The target is the NfeD-like C-terminal domain-containing protein from Mycobacterium.

Target sequence: MSDALAIGCVGKLVVATRGDRGPGEVLVTVRGSKETFLAWSDDPLPKGSMVLVVETRGGRTVVVEPWNE

Starting nanobody binder, numbered sequentially along its chain: DVQLVESGGGLVQPGGSLRLSCAASGFTLNDYNNGWFRQAPGKEREFIGAIKRGSSTTYYAVSEKGRFTISRDNSKNTLYLQMNSLRPEDTAVYYCAAIDKVYGGGSFQDADYWGQGTLVTVSS

Co-folded model of the target and the binder:
Amino acid sequence: MSDALAIGCVGKLVVATRGDRGPGEVLVTVRGSKETFLAWSDDPLPKGSMVLVVETRGGRTVVVEPWNE
Amino acid sequence: DVQLVESGGGLVQPGGSLRLSCAASGFTLNDYNNGWFRQAPGKEREFIGAIKRGSSTTYYAVSEKGRFTISRDNSKNTLYLQMNSLRPEDTAVYYCAAIDKVYGGGSFQDADYWGQGTLVTVSS
Repeated sequence: MSDALAIGCVGKLVVATRGDRGPGEVLVTVRGSKETFLAWSDDPLPKGSMVLVVETRGGRTVVVEPWNE
Repeated sequence: DVQLVESGGGLVQPGGSLRLSCAASGFTLNDYNNGWFRQAPGKEREFIGAIKRGSSTTYYAVSEKGRFTISRDNSKNTLYLQMNSLRPEDTAVYYCAAIDKVYGGGSFQDADYWGQGTLVTVSS
């Protein structure tokens, strides 16, 4: 399965990110299936934050940006 | 009723530029999050970027950052994709999309409205 399909998904952090100190975890729906990825972001983001996946890094790891609604 | 119509596709040489338009009718584009996607033959549909409803805030897939720019002209109810430094791997059908709201577990790939697509061919 290509992690690249996660790019363009908006998901919810189920584990907070800590900026460059550590990843969180994001739950996204990819082709109808719920999947969890390790998620890095530039700034720390709390659990429950909505985020957009903008990059994949392999190993079920993505980069996310805050999706403020 | 509700319609999105892409235009501006065509044949362009590598290194060239092209601006795509996406005209909305039957609804106000600014009331929706808007996105651009593309699909090359035999490949899955790929997210390019998005612009937030009610604002000028844009997001891009990292692979496209710096080459493509998304904008919206609310007076013309039209979304644009400016593409620069085009490469043969950019050859695809380009689609615009509108989605009312994205919740946890949601995706631009599940957008409420899609255009028919416009073909961009990058070839020497």

Every structure and binding outcome here is a computational prediction, and none has been measured in an experiment.

With the starting design as the template, what happens when the binder takes Asn33Val in CDR1 and Gly106Ile in CDR3?

Result: Predicted affinity is about the same, and the template stays. Val33 rests against target Trp67, as the asparagine does. Ile106 loses the glycine's backbone hydrogen bond with target Val10 and only grazes that region, while binder Phe108 gains contact with target Gly8. Gains and losses may cancel, but this step cannot separate the edits.

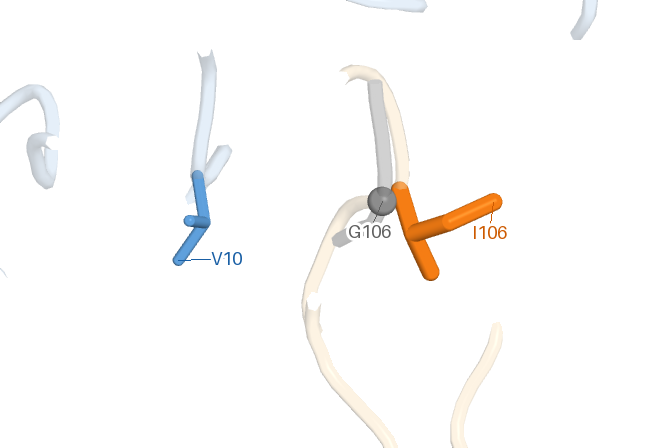
Gly106Ile beside target Val10, with the old side chain in gray, the new one in orange and the target in blue. In every panel, a dashed line is a polar contact in that particular model; the discussion ignores those that don't recur across predictions.

What does a slightly longer side chain in CDR3, Val102Leu, do?

Result: There is little change in predicted affinity, so Val102 remains. Both residues lie against target Val10 and Trp67, which suggests that either aliphatic side chain suits this hydrophobic patch. Binder Gly105 loses its backbone hydrogen bond with Val10, at no evident net cost.

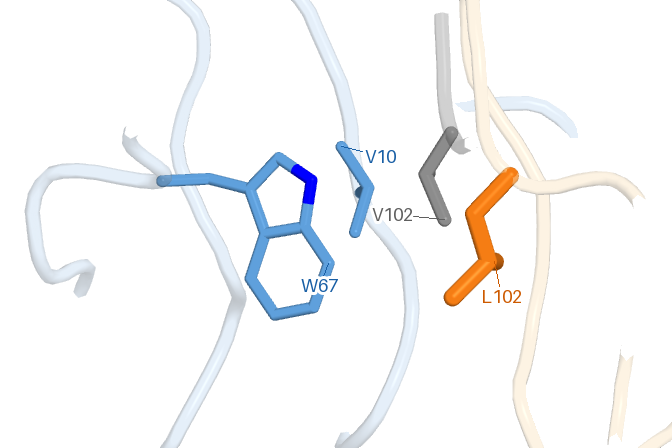
Val102Leu with target Val10 and Trp67.

How does the binder fare with Tyr59Val in CDR2?

Result: Predicted affinity is higher, and Val59 enters the template. Valine keeps the tyrosine's packing against target Leu52 and Trp67 but gives up its hydrogen bond to the backbone of target Pro66. Elsewhere, the backbone of binder Val102 gains a hydrogen bond to target Glu69, binder Ser107 gains one to the backbone of target Gly8, and binder Asn33 stops packing against Trp67. The smaller residue may let CDR3 settle more favorably.

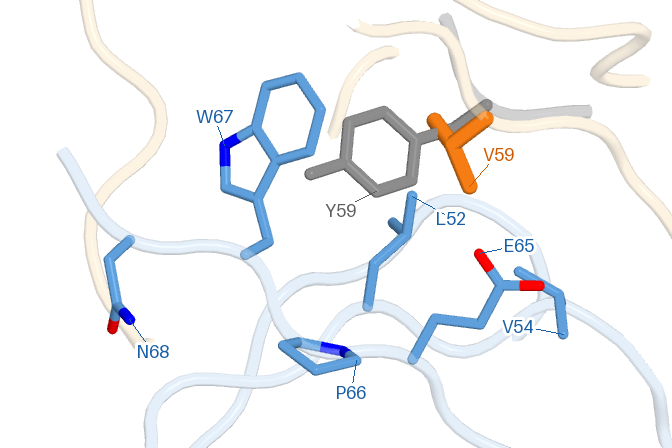
Tyr59Val among target Leu52, Val54, Glu65, Pro66, Trp67 and Asn68.

What follows from pairing Asn33His in CDR1 with Arg53Lys in CDR2?

Result: The pair lowers predicted affinity and is dropped. In the template, Asn33 hydrogen bonds to target Glu69. Histidine keeps that bond and adds packing against target Trp67 and Glu69. Lys53, though still positive, hardly reaches Glu69, where Arg53 forms a salt bridge. Losing the bridge is a plausible cause, although neither edit is tested alone.

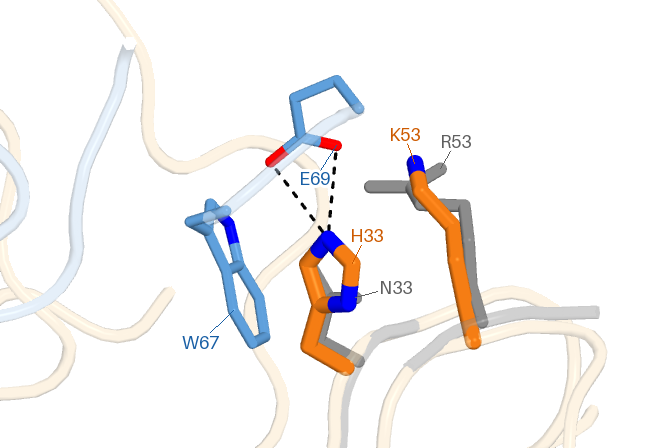
Asn33His and Arg53Lys with target Trp67 and Glu69.

Does it matter if CDR3 gains a positive charge through Gln109Arg?

Result: Predicted affinity is higher, and Arg109 joins Val59 in the template. The glutamine has no lasting contact with the target. Arginine lies against target Leu5 and hydrogen bonds to the backbone of target Leu5 and Ile7. Its long side chain ends in a group well suited to bonding with carbonyl oxygens, which probably explains how it helps without an acidic partner.

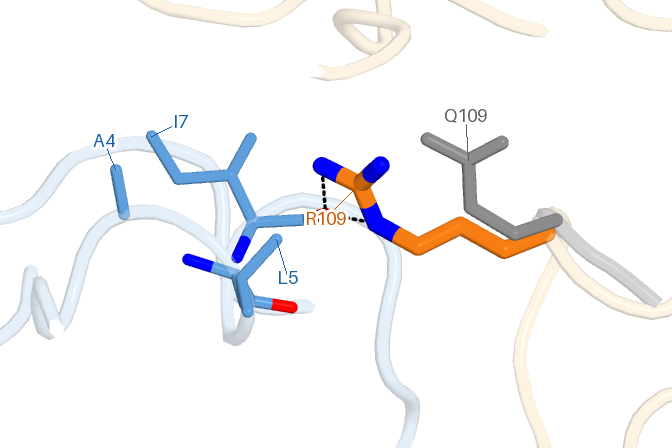
Gln109Arg near target Ala4, Leu5 and Ile7.

What if neighboring CDR3 residues change together, as Gly106Leu and Ser107Ile?

Result: Predicted affinity is much lower, and neither edit is kept. Leu106 loses the backbone hydrogen bond with target Val10 and finds no stable contact. Ile107 still touches target Cys9 but lacks the serine's bond to target Gly8. Binder Val102 and Gly105 also lose their hold on Val10, and binder Arg53 loses its salt bridge. New packing by binder Ala50 and Val59 does not compensate. The added bulk seems to push the loop away from the target strand.

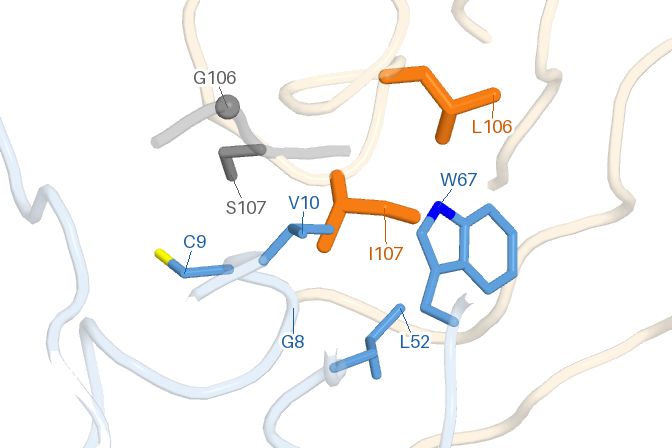
Gly106Leu and Ser107Ile with target Gly8, Cys9, Val10, Leu52 and Trp67.

What does Ser107Ile do by itself?

Result: It gives lower predicted affinity, so the template keeps Ser107. Serine sits against target Cys9 and offers its hydroxyl to the backbone of target Gly8. Isoleucine does neither here and merely brushes target Val10, so a small polar residue appears to fit better. The drop is smaller than in the previous step, implying that Leu106 adds a cost there.

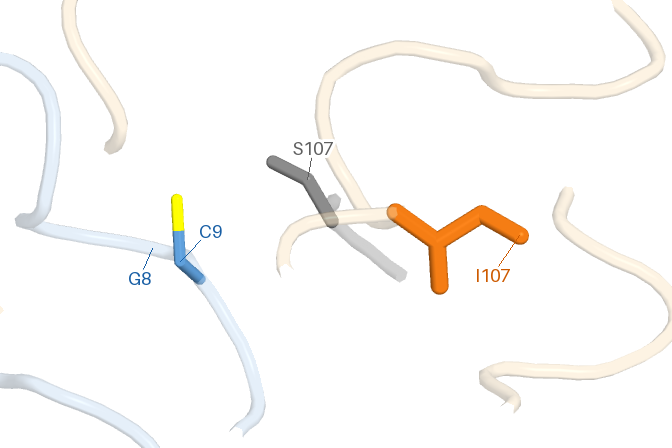
Ser107Ile beside target Gly8 and Cys9.

How does CDR3 respond to a larger aromatic ring, Phe108Trp?

Result: Predicted affinity is far lower, and Phe108 stays. Tryptophan preserves the backbone hydrogen bond with target Gly8 and the contact with target Trp67, but it leans on Gly8 in place of target Leu52. Next door, binder Ser107 loses its bond to Gly8 and its contact with target Cys9. Despite a new hydrogen bond from binder Gly105 to target Thr29, the bigger ring apparently fits poorly and disturbs its neighbor.

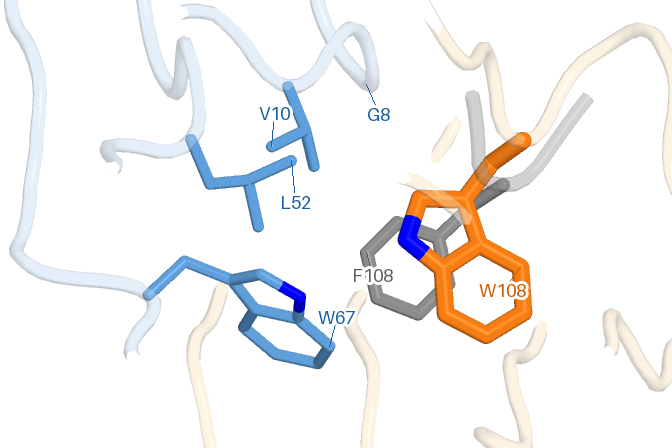
Phe108Trp among target Gly8, Val10, Leu52 and Trp67.

What comes of trimming CDR2 with Val59Ala?

Result: Predicted affinity holds roughly level, and the template retains Val59. Alanine still meets target Trp67 but no longer reaches target Leu52, while the backbone of binder Gly105 gains a hydrogen bond to target Thr29. Contact with Leu52 from this position therefore looks dispensable.

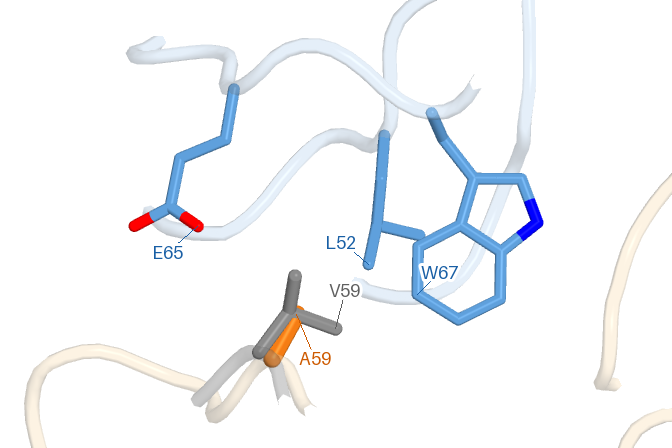
Val59Ala with target Leu52, Glu65 and Trp67.

Where does a long, charged side chain in CDR3, Ser107Arg, leave the binder?

Result: The variant has much lower predicted affinity and is set aside. Arginine forfeits the serine's contacts with target Gly8 and Cys9 and makes no persistent ones of its own. Binder Val59 also parts from target Leu52, binder Val102 from target Val10, and binder Arg109 from target Ile7. As with isoleucine, the site seems unable to accommodate a large side chain.

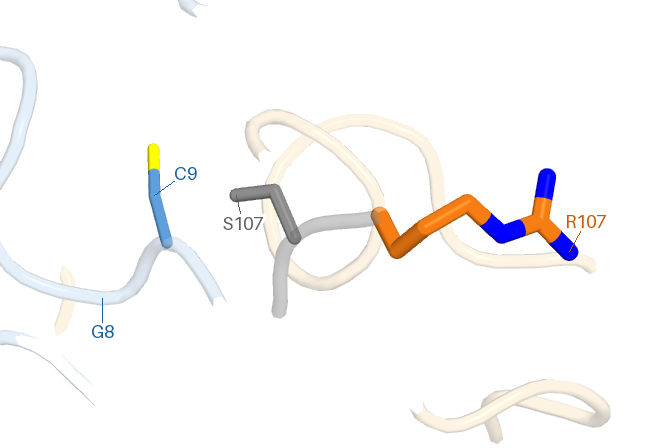
Ser107Arg beside target Gly8 and Cys9.

What is the effect of Lys52Val in CDR2 together with Gly104Phe in CDR3?

Result: Together they make predicted affinity far lower, and the template is unchanged. Val52 stays against target Trp67 but cannot make the lysine's hydrogen bond to the backbone of target Asn68. Gly104 only skims target Val10 and Met50, whereas Phe104 covers target Gly11, Lys12, Leu27 and Met50. Binder Phe47 loses contact with target Leu52, and binder Val59 with Trp67. From this step alone, either edit could be responsible.

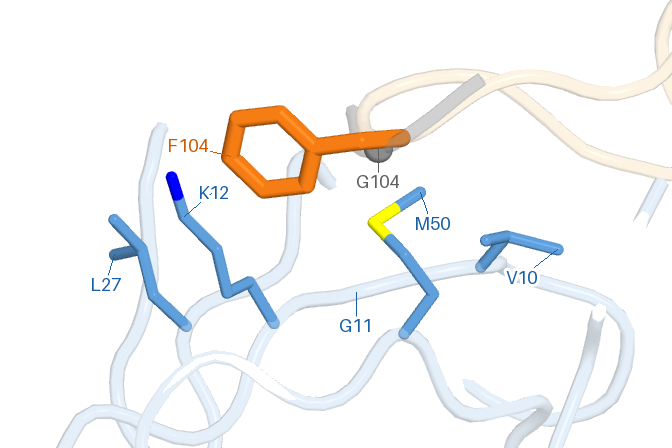
Gly104Phe among target Val10, Gly11, Lys12, Leu27 and Met50.

How does Gly106Ile behave alone in the current template?

Result: Predicted affinity is lower, so Gly106 remains. The backbone hydrogen bond with target Val10 again gives way to a glancing contact. Glycine may allow a backbone shape that branched residues adopt less easily. The first step shows no net penalty, but it includes Asn33Val and uses a different template, so the cost seems to depend on context.

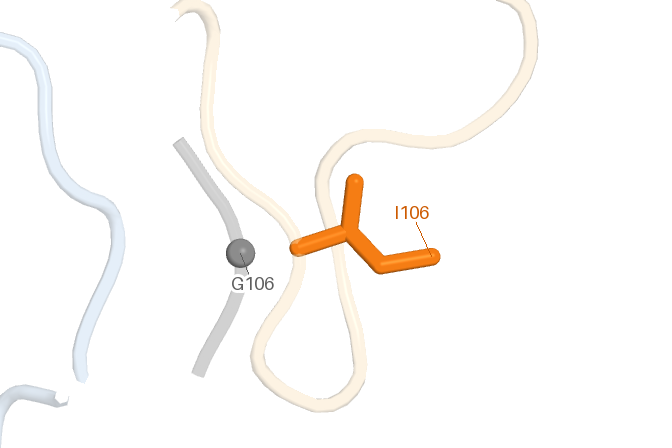
Gly106Ile, with no target residue near enough to be drawn.

And what about Lys52Val on its own?

Result: This edit leaves predicted affinity much lower and is not kept. Contact with target Trp67 survives, but the hydrogen bond to target Asn68 disappears and binder Phe108 separates from target Leu52. Lysine probably suits the site because its carbon chain can lie along the tryptophan while its amino group reaches the backbone. Lys52Val could thus account for the drop seen alongside Gly104Phe, whose own effect remains unknown.

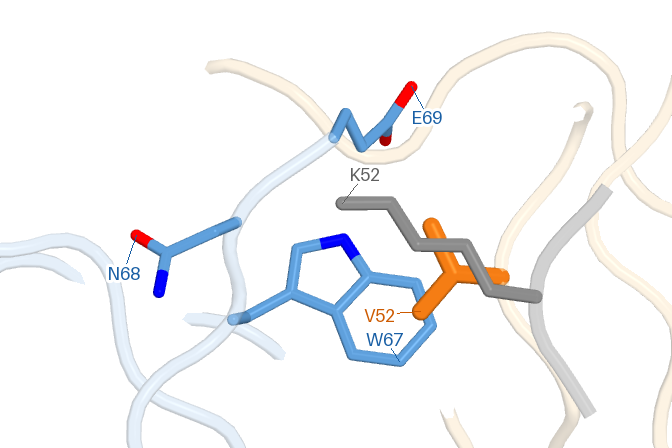
Lys52Val with target Trp67, Asn68 and Glu69.

What happens when CDR3 takes both Gly104Ser and Phe108Arg?

Result: Predicted affinity is far lower, and both edits are discarded. In the template, Gly104 lightly touches the target, while Phe108 nestles against target Leu52 and Trp67 and bonds through its backbone to target Gly8. The variant cannot be placed reliably on the target, so there are no new contacts to explain the outcome.

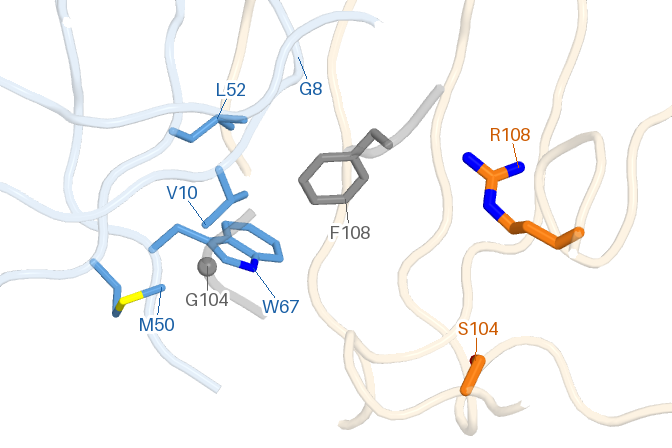
Gly104Ser and Phe108Arg laid onto the template's pose, near target Gly8, Val10, Met50, Leu52 and Trp67.

With Arg109 in place, what does returning to the starting CDR2 residue, Val59Tyr, do?

Result: The reversal lowers predicted affinity, and Val59 stays. Tyrosine keeps contact with target Leu52 and Trp67, adds target Glu65 and restores the hydrogen bond to target Pro66. Binder Val102 gains contact with Trp67, while framework residue Phe47 of the binder loses Leu52. The outcome agrees with the third step, but the contacts do not readily explain it: a side chain can touch more of the target and still fare worse.

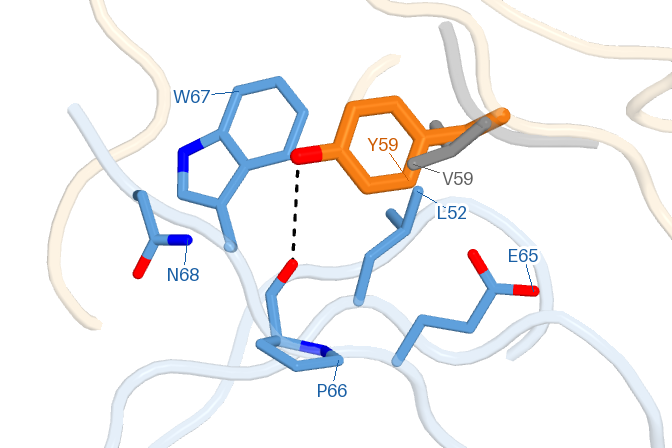
Val59Tyr among target Leu52, Glu65, Pro66, Trp67 and Asn68.

What does Phe108Arg do as a single edit?

Result: Predicted affinity is much lower, and the template keeps Phe108. Again no dependable binding pose emerges, so this edit is enough to unsettle the modelled complex without Gly104Ser. A charged group is probably a poor substitute for a phenyl ring against the hydrophobic side chains of target Leu52 and Trp67.

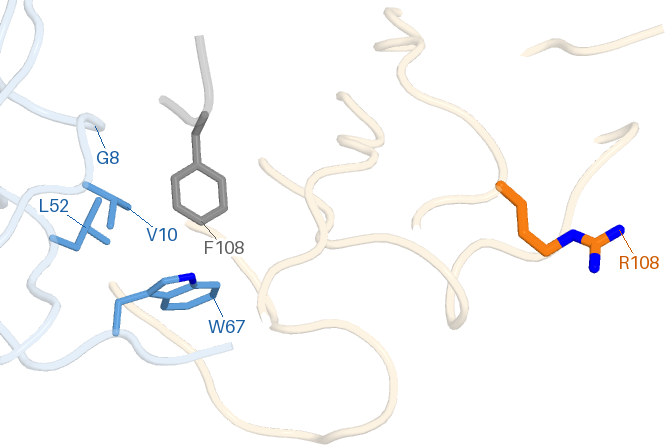
Phe108Arg laid onto the template's pose, near target Gly8, Val10, Leu52 and Trp67.

How does Val59Tyr in CDR2 combine with Gly104Ala in CDR3?

Result: Predicted affinity is much higher, and both edits enter the template. Where glycine only skims the surface, Ala104 settles against target Gly11, Lys12 and Met50. Tyr59 adds target Glu65 to the valine's contacts, this time without the bond to target Pro66. Binder Lys52 gains a salt bridge with target Glu69, and binder Val102 gains packing and a backbone hydrogen bond with target Trp67, although binder Phe47 loses target Leu52. Since Val59Tyr alone is unfavorable in the same template, the gain points to Ala104, whose methyl group may fill a small gap and steady the loop. Whether it needs Tyr59 is untested.

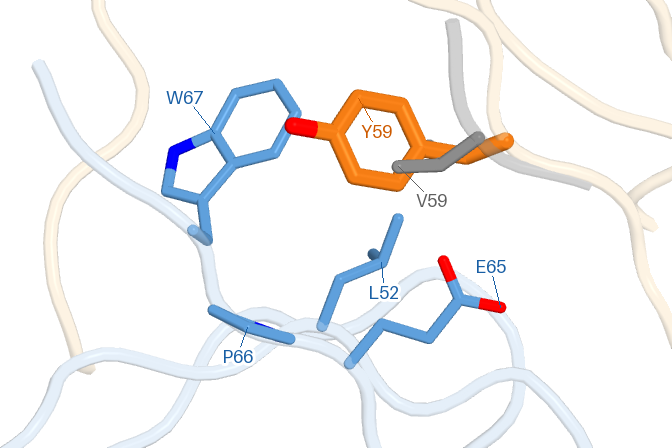
Val59Tyr with target Leu52, Glu65, Pro66 and Trp67.

The best design overall differs from the start by Gly104Ala and Gln109Arg, and has much higher predicted affinity and a confidently modelled interface: DVQLVESGGGLVQPGGSLRLSCAASGFTLNDYNNGWFRQAPGKEREFIGAIKRGSSTTYYAVSEKGRFTISRDNSKNTLYLQMNSLRPEDTAVYYCAAIDKVYAGGSFRDADYWGQGTLVTVSS

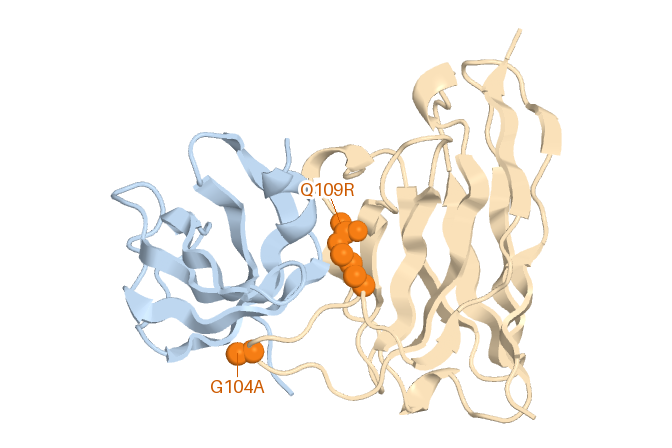
The whole final complex, with the target in pale blue, the binder in pale orange and the side chains from Gly104Ala and Gln109Arg as orange spheres.

What, then, does this target want from a binder? The predictions favor a CDR3 that runs closely along the target strand from Gly8 to Lys12, with backbone hydrogen bonds from binder Gly105, Gly106 and Phe108. In that loop they favor alanine at 104, glycine at 106, a small hydroxyl-bearing serine at 107, phenylalanine at 108 against target Leu52 and Trp67, and arginine at 109 to reach the backbone of target Leu5 and Ile7.

At the target's tail, from Trp67 to Glu69, they favor the binder's long, positive Lys52 and probably Arg53. Binder position 102 accepts valine or leucine. At binder position 59, valine and alanine perform alike, and tyrosine comes out ahead only in the company of Ala104. The binder's framework residues Glu44, Phe47 and Val62 also contact the target, but no step varies them.

The predictions argue against bulk at binder positions 106 and 107, tryptophan or arginine at 108, and a short hydrophobic residue such as valine at 52.